Side-chain replacements in a minibinder against dihydrofolate reductase

The target was a dihydrofolate reductase from Bacillales, the enzyme that reduces dihydrofolate to tetrahydrofolate. Its site combined hydrophobic side chains on strands with neighboring helices and loops, which also offered backbone groups for hydrogen bonding.

Target sequence: MRKLIVYMATSLDGYIADNKGSYDWLAENLRELDLTTFHASVDTVLLGRVTHDQIVNEIERQHHPYPNVQSYVFTRSERENTESITYTHASVCDVVRELKTQDGKDIWLLGGTALVGQLQRENLIDEYHITTLPVLLGDGVPLFSKQKEAKQLGLNEVIVRGSKVITKYCVK

Starting binder, 82 residues: SAFKLFQAIQYIYFLVMKSGLKDSKKPERFAERILLLSKLSKKEAKELLEKYAKKFSESKNIEELNKAFSDFMYEFVKKFMR

Here is the predicted structure of the unmutated complex.
């Protein structure tokens, strides 16, 4: 069965961005980065319109298809789908429920925090793959928004890569 | 933010990886896009891109391409985002 996976990096103290705009901790995260293992395991990406427009539309000037990738862009704007990109104003939760009935590789929840929060509240996230960086930011944007209830997770795997620790958690 | 840049890097790499290696110019377009997202367009960044454009085009498999991307992004951030 296809899994919905949150794949994110955080500081040791739980932040995904500092309040000062420093890039030093990002550089160390890019060192010894494995860009193949997770990305080979997924064939579908969920993301917001702003992230998509900044990255994908500007790359696809020749309208080249990505035949092994499906991207779902959540937007209120009317736009024509391509072979590999679906623009939708449907609920992200409804889209995920439908995707999980289909055959395929896993689903990458790229973000942002609003989509993560919605899917977490509906118990639709199957795994959390968190890269913990060896930095204390002291303040910043928290990885997870506030939720009503604690959720217990199971540990599937721990990977040490240089000074980074990658933990893979599943929902019990 | 730095986190958003990290996510963009991974998403663009994911798209390039899934398209395969038959379009040798896609890695170069990826690197140009990263530079634009960081809002840096300095002469030194162009020289770095040209250096890595050769490494991208010479990559024979996904592992070599991953190494080239990782090295490019590390060097770019260390030199131009400090």
């Amino acid at each position: 069965m296809r899994k919905l996976i949150v794949y994110m990096a955080t500081s040791l103290d739980g932040y995904i961005a500092d309040n000062k705009g420093s890039y030093d901790w990002l550089a160390e995260n890019l060192r010894e980065l494995d860009l193949t293992t997770f990305h080979a395991s997924v064939d579908t990406v969920l993301l917001g319109r702003v992230t998509h427009d900044q990255i994908v539309n500007e790359i696809e000037r020749q309208h080249h298809p990505y035949p092994n990738v499906q991207s779902y862009v959540f937007t209120r704007s009317e736009r024509e789908n391509t072979e590999s990109i679906t623009y939708t104003h449907a609920s992200v939760c409804d889209v995920v429920r439908e995707l999980k009935t289909q055959d395929g590789k896993d689903i990458w929840l790229l973000g942002g925090t609003a989509l993560v929060g919605q899917l977490q509240r509906e118990n639709l996230i199957d795994e959390y793959h968190i890269t913990t960086l060896p930095v204390l930011l002291g303040d910043g944007v928290p990885l997870f928004s506030k939720q009503k209830e604690a959720k217990q997770l199971g540990l599937n795997e721990v990977i040490v890569r240089g000074s980074k620790v990658i933990t893979k958690y599943c929902v019990k | 933010s730095a986190f958003k840049l990290f996510q963009a890097i991974q998403y663009i790499y994911f798209l390039v990886m899934k398209s395969g290696l038959k379009d040798s110019k896609k890695p170069e377009r990826f690197a140009e896009r990263i530079l634009l997202l960081s809002k840096l367009s300095k002469k030194e960044a162009k020289e770095l891109l040209e250096k890595y454009a050769k490494k991208f085009s010479e990559s024979k498999n996904i592992e070599e391409l991953n190494k080239a991307f990782s090295d490019f992004m590390y060097e770019f951030v260390k030199k131009f985002m400090r």

All structures and binding effects described here were computed, and none was measured. The starting binder met the target mainly through helices 1 and 4. Each mutant was made from, and compared with, the best design so far, called the parent sequence.

1. The mutant with F3Y, V77I and M81L ranked about level with the parent sequence and was set aside. In helix 1, the tyrosine stayed against target I16 and exchanged target A9 for M8. In helix 4, the isoleucine retained target Y23 and A27 but lost L30, while the leucine in the terminal loop touched target Y23 as methionine had.

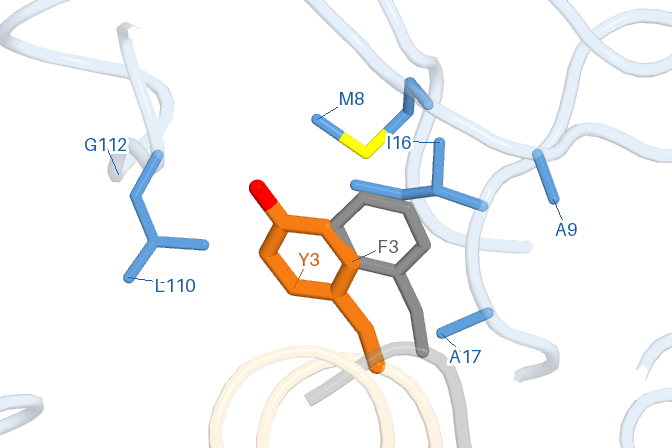
F3Y is shown with the old side chain in gray, the new one in orange, and target residues including M8, A9 and I16 in blue. The close-ups each come from a single predicted structure, whose polar contacts are dashed; only those that persist from model to model count as bonds in the text.

2. M17K and K18Q left predicted affinity about the same and were not kept. Lysine at position 17 of helix 1 gave up the contact with target H39. Glutamine at 18 removed a positive charge near target K105 and still hydrogen-bonded to the backbone of target H39, though no longer to V42. Reduced repulsion may have offset the lost contacts.

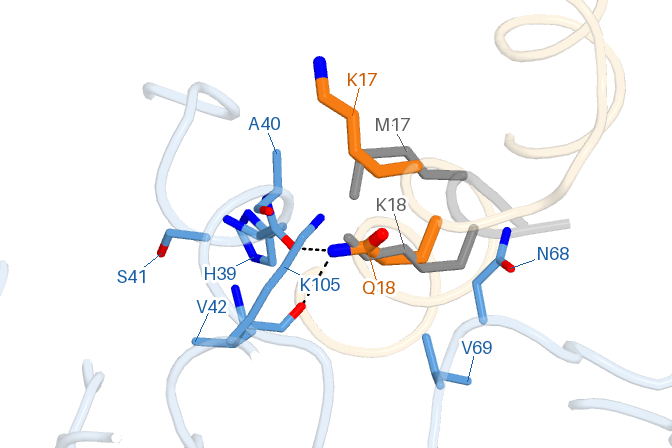
K18Q and M17K are shown with target H39, V42, N68 and K105.

3. With F14Q, predicted affinity fell sharply. The phenylalanine in helix 1 had nestled among target H39, V42, D43, V45, V69 and W108, whereas the mutant could not be placed reliably. A flexible polar amide was probably a poor substitute for a ring in this largely hydrophobic pocket.

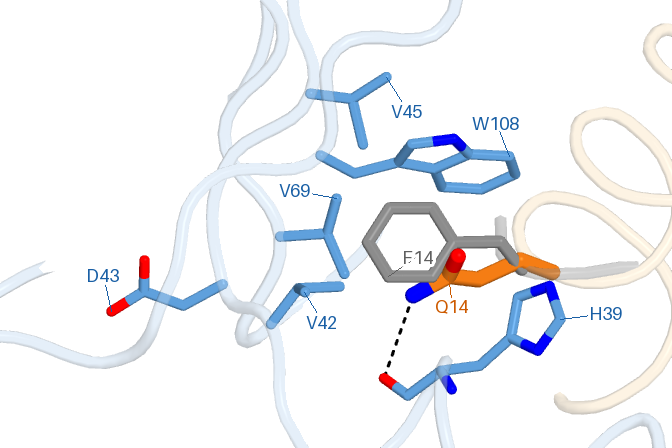
F14Q is shown among target H39, V42, V45, V69 and W108.

4. V77P ranked lower than the parent sequence. Valine had rested against target Y23, A27 and L30, and the proline mutant gave no dependable model of the complex. Proline lacks the backbone hydrogen needed for helical hydrogen bonding, so it may have distorted the end of helix 4.

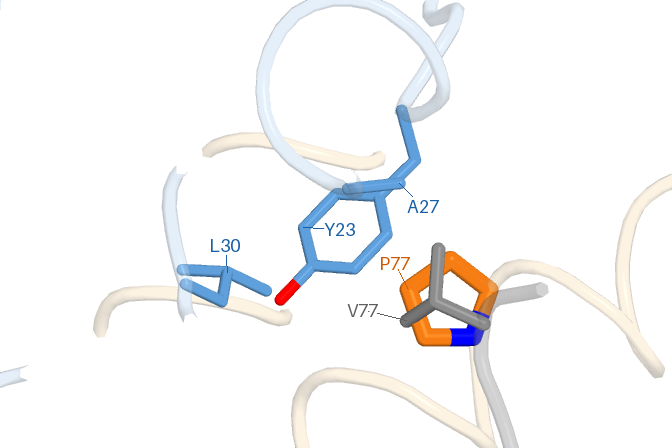
V77P is shown beside target Y23, A27 and L30.

5. With F6L, predicted affinity rose, and the mutant became the parent sequence. Phenylalanine in helix 1 had contacted target A9, L26, L30 and L33, while leucine met target Y23 and L26. Binder A2 also gained target G21, and binder K26 gained target Y66. Leucine itself touched less of the target, so its advantage may have been in letting the binder settle differently.

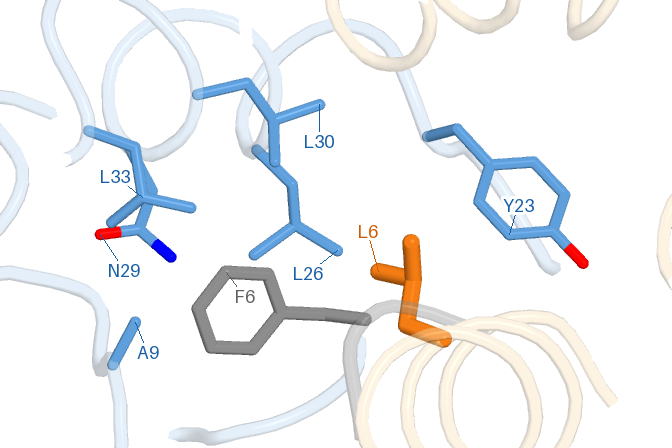
F6L is shown with target A9, Y23, L26, L30 and L33.

6. The pair M17L and M73Q was inferior by the score. Leucine made firmer contact with target H39 than methionine had, and glutamine in helix 4 remained against target L30. The contacts just gained by binder A2 and K26 disappeared. An amide beside a hydrophobic target leucine was a plausible cost, but neither replacement was tested alone.

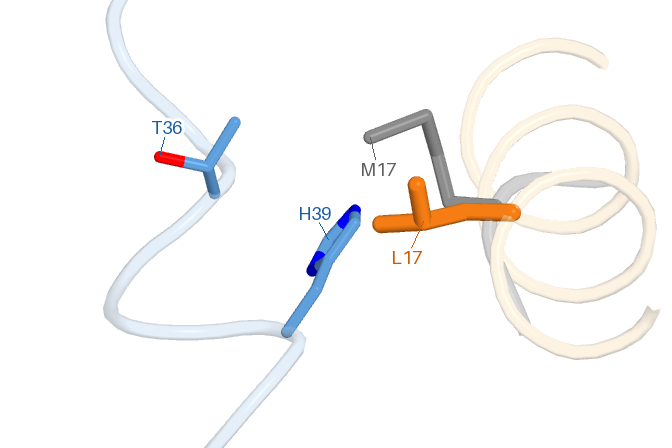
M17L is shown near target T36 and H39.

7. Q7L with N66S was predicted to be harmless but no improvement, so the parent sequence stood. Leucine in helix 1 traded a hydrogen bond to the backbone of target L110 for added contact with target M8 and T51. Serine in helix 4 lost the bonds to the backbone of target L33 and L35, only grazing the latter. These hydrogen bonds appeared dispensable in this combination.

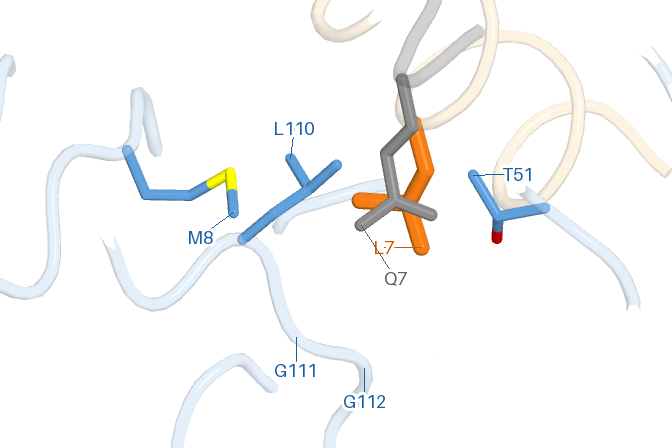
Q7L is shown with target M8, T51 and L110.

8. Together, K4Y, L6V and N66I were predicted to be harmful. Tyrosine reached target I16 and V141, where lysine had only brushed T51 and Q54. Valine exchanged target Y23 for W25, and isoleucine touched target L35 without asparagine's hydrogen bonds. Valine favors helices less than leucine does, which may have contributed.

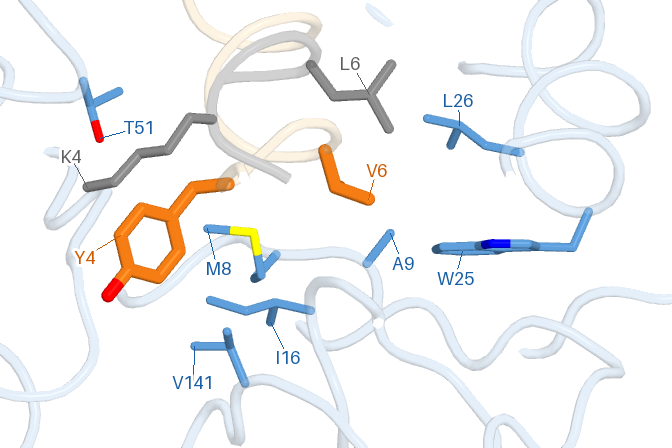
K4Y and L6V are shown with target I16, W25, L26 and V141.

9. The combination of F3Y, M17L and N66S ranked higher and was carried forward. Tyrosine retained target M8 and I16, leucine lay against target L35 and H39, and serine sat loosely by target D34 to T36. Binder Y13 gained a hydrogen bond to the backbone of target L35. Each replacement had appeared earlier in a level or lower-ranked mutant, suggesting that the accompanying changes mattered.

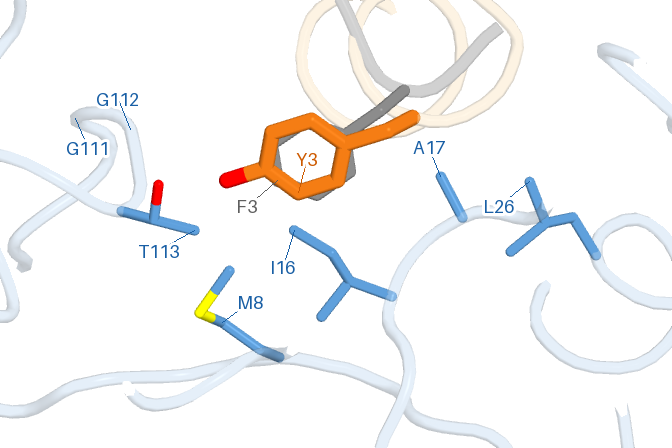
F3Y is shown with target M8, I16, A17 and G112.

10. After A8L, Y13S and F14Y, all in helix 1, predicted affinity fell steeply. Leucine made fuller contact with target I55, and the new tyrosine kept the ring's pocket while bonding to the backbone of target D43 and T44. Serine, however, lost the old tyrosine's bonds to the backbone of target L33 and L35. Its short reach or crowding by the larger replacements could have been responsible.

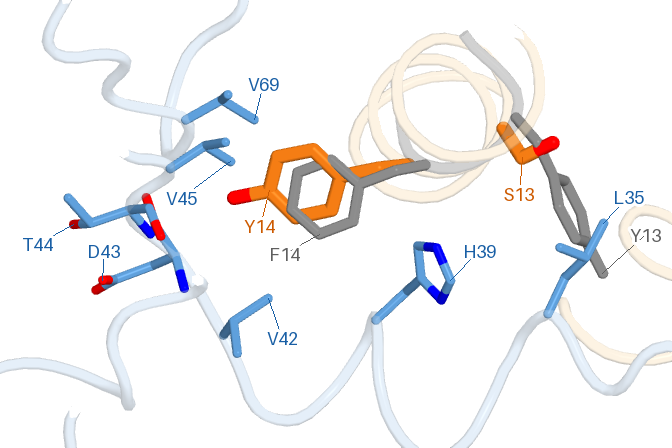
F14Y and Y13S are shown with target L35, H39, D43 and T44.

11. A2S with S70L was superior by the score and became the parent sequence. Serine at position 2 only skimmed the target, where alanine had contacted G21 and Y23. Leucine in helix 4 leaned on target R31, replacing hydrogen bonds to the backbone of target L30 and L33. Binder Y3 gained contact with target A17 and a bond to the backbone of target G112, so the benefit may have been partly indirect.

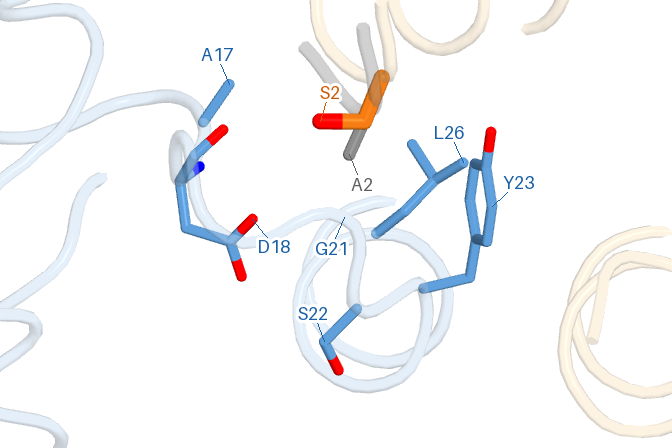
A2S is shown near target A17, D18, G21 and Y23.

12. Y11T and M81E gave a mutant that ranked far lower. The tyrosine in helix 1 had lain among target V45, L47, I59 and L110 and hydrogen-bonded to target S71, while methionine had touched target Y23. The new complex was too uncertain to interpret. Threonine probably could not fill the ring's space, although the added charge at 81 may also have hurt.

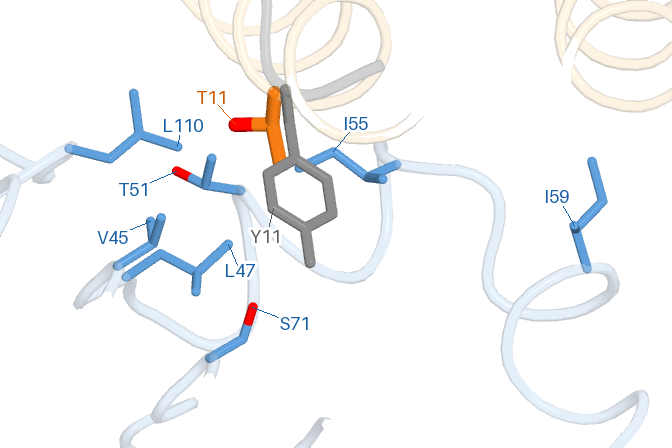
Y11T is shown among target V45, L47, I59, S71 and L110.

13. With Y3Q and F14Y, predicted affinity held about steady, and the parent sequence was retained. Glutamine kept target I16 and A17 but lost the bonds to the backbone of target G112 and T113. Tyrosine at 14 had the same neighbors as phenylalanine. Its tolerance here pointed toward A8L or Y13S as the trouble in mutant 10, though the parent sequence had since changed.

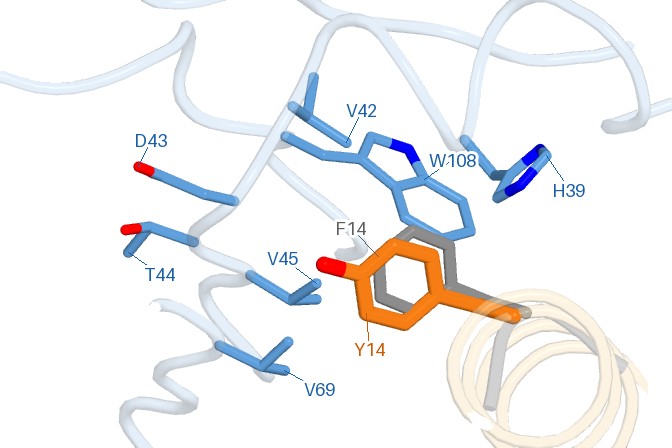
F14Y is shown among target H39, V42, V45, V69 and W108.

14. The mutant carrying L6I, R33K and L70W was far inferior by the score. Isoleucine kept target L26 and N29 but lost L30, and lysine in helix 2 gave up arginine's contacts with target E58 and Q62. Tryptophan touched target L30 as well as R31. Its bulk, or isoleucine's branching near the backbone, may have shifted the fit, since binder Y3 also lost its bond to target G112.

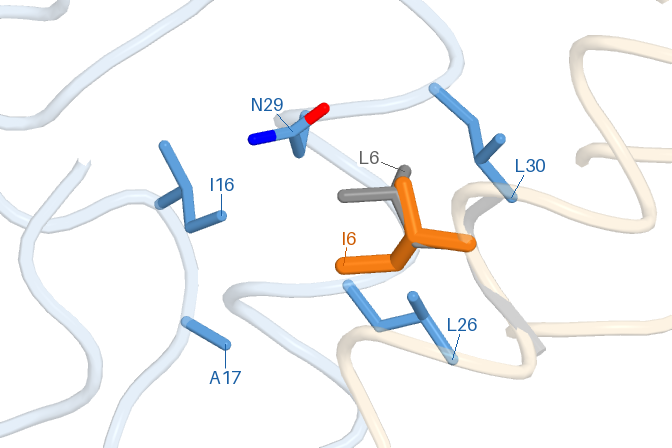
L6I is shown beside target L26, N29 and L30.

15. With L6A and Y13W, predicted affinity fell. Alanine reached only target L26. Tryptophan lay along target L33, D34 and L35 but made neither of tyrosine's hydrogen bonds to that loop, and binder Y3 lost its bonds to the target backbone. An underfilled space at position 6 and the missing hydroxyl at 13 were both plausible causes.

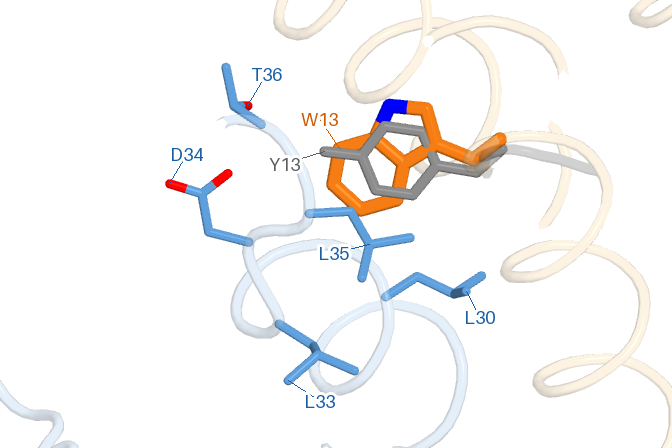
Y13W is shown beside target L33, D34 and L35.

16. S2A, K4R and L6F together ranked lower. Alanine regained target G21, arginine touched target V50 as lysine had, and phenylalanine shared leucine's neighbors. Binder Q10, however, lost its hydrogen bond to target N29 and its contact with L30. The result agreed with the preference for leucine in mutant 5, without isolating it.

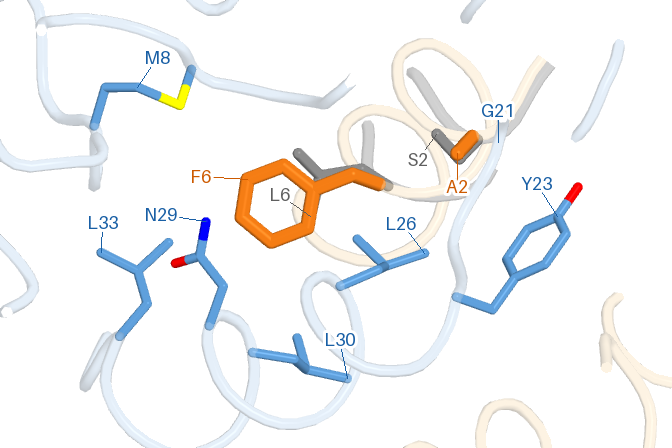
L6F and S2A are shown with target G21, Y23, L26, N29 and L30.

17. L5F, R29Y and L36F were predicted to be about neutral as a set and were not adopted. Phenylalanine at position 5 kept target L26 but lost Y23. In helix 2, position 29 only grazed target Q62 before and after, and position 36 made no lasting contact, which probably explained their tolerance.

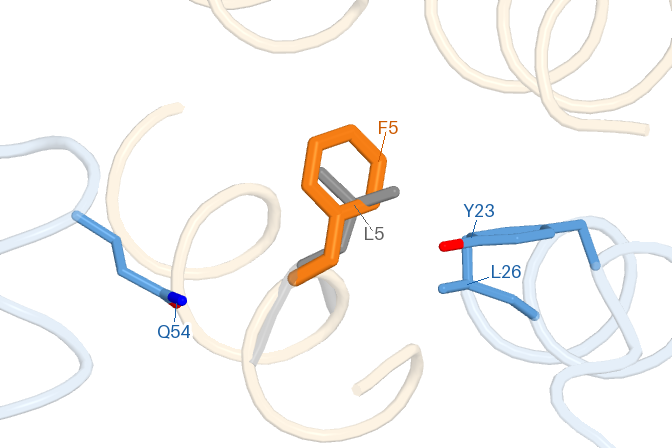
L5F is shown with target Y23, L26 and Q54.

18. The mutant with L5V, R33A and L70A ranked about even, leaving the parent sequence in place. Valine kept only target Y23, and both alanines made just glancing contacts. Binder Y13 gained a bond to the backbone of target L33 while losing one to D34. The long side chains at binder positions 33 and 70 thus seemed unnecessary.

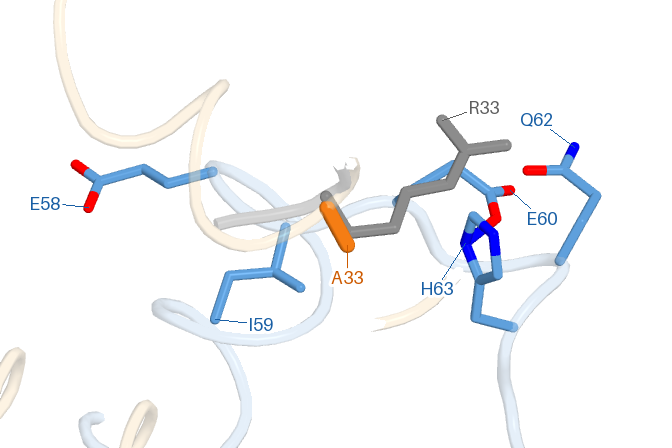
R33A is shown near target E58, I59 and Q62.

The best design overall was mutant 11, which carried A2S, F3Y, F6L, M17L, N66S and S70L. It ranked far higher than the start, and its interface was predicted with confidence.

Final sequence: SSYKLLQAIQYIYFLVLKSGLKDSKKPERFAERILLLSKLSKKEAKELLEKYAKKFSESKNIEELSKAFLDFMYEFVKKFMR

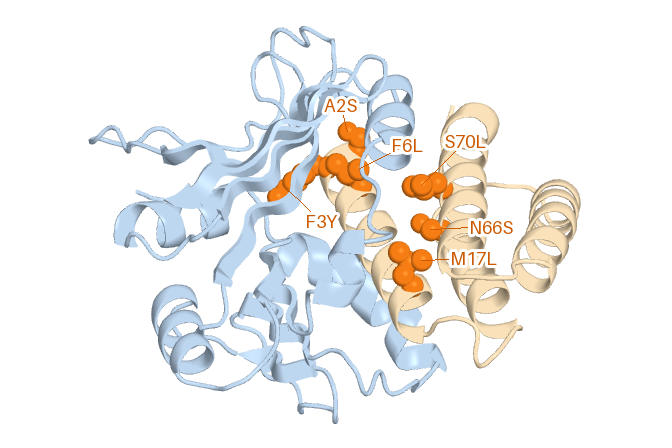
The whole final complex is shown with the target in pale blue, the binder in pale orange, and side chains that differ from the start as orange spheres.

The predictions favored an interface carried by helix 1, with aromatic rings against the target's strands. Binder F14 occupied the pocket of target H39, V42, V45, V69 and W108, where tyrosine was also tolerated in one mutant. Binder Y11 met target V45, L47 and S71, and binder Y13 hydrogen-bonded to target D34 and L35, although the case for both tyrosines rested on combined replacements. At position 6, facing target L26, N29 and L30, leucine was favored over phenylalanine, and mutants that included valine, isoleucine or alanine there all ranked lower.

Around this core, the predictions favored Y3, L17 and S66 as a group and S2 and L70 as a pair, with binder V77 holding helix 4 against target Y23 and A27. Binder positions 3, 5, 29 and 36 accepted other side chains. The clearest things to avoid were glutamine at 14 and proline at 77. Less directly, the predictions disfavored small polar residues at 11 or 13 and a bulky tryptophan at 70, and extra contacts alone were no guarantee of higher predicted affinity.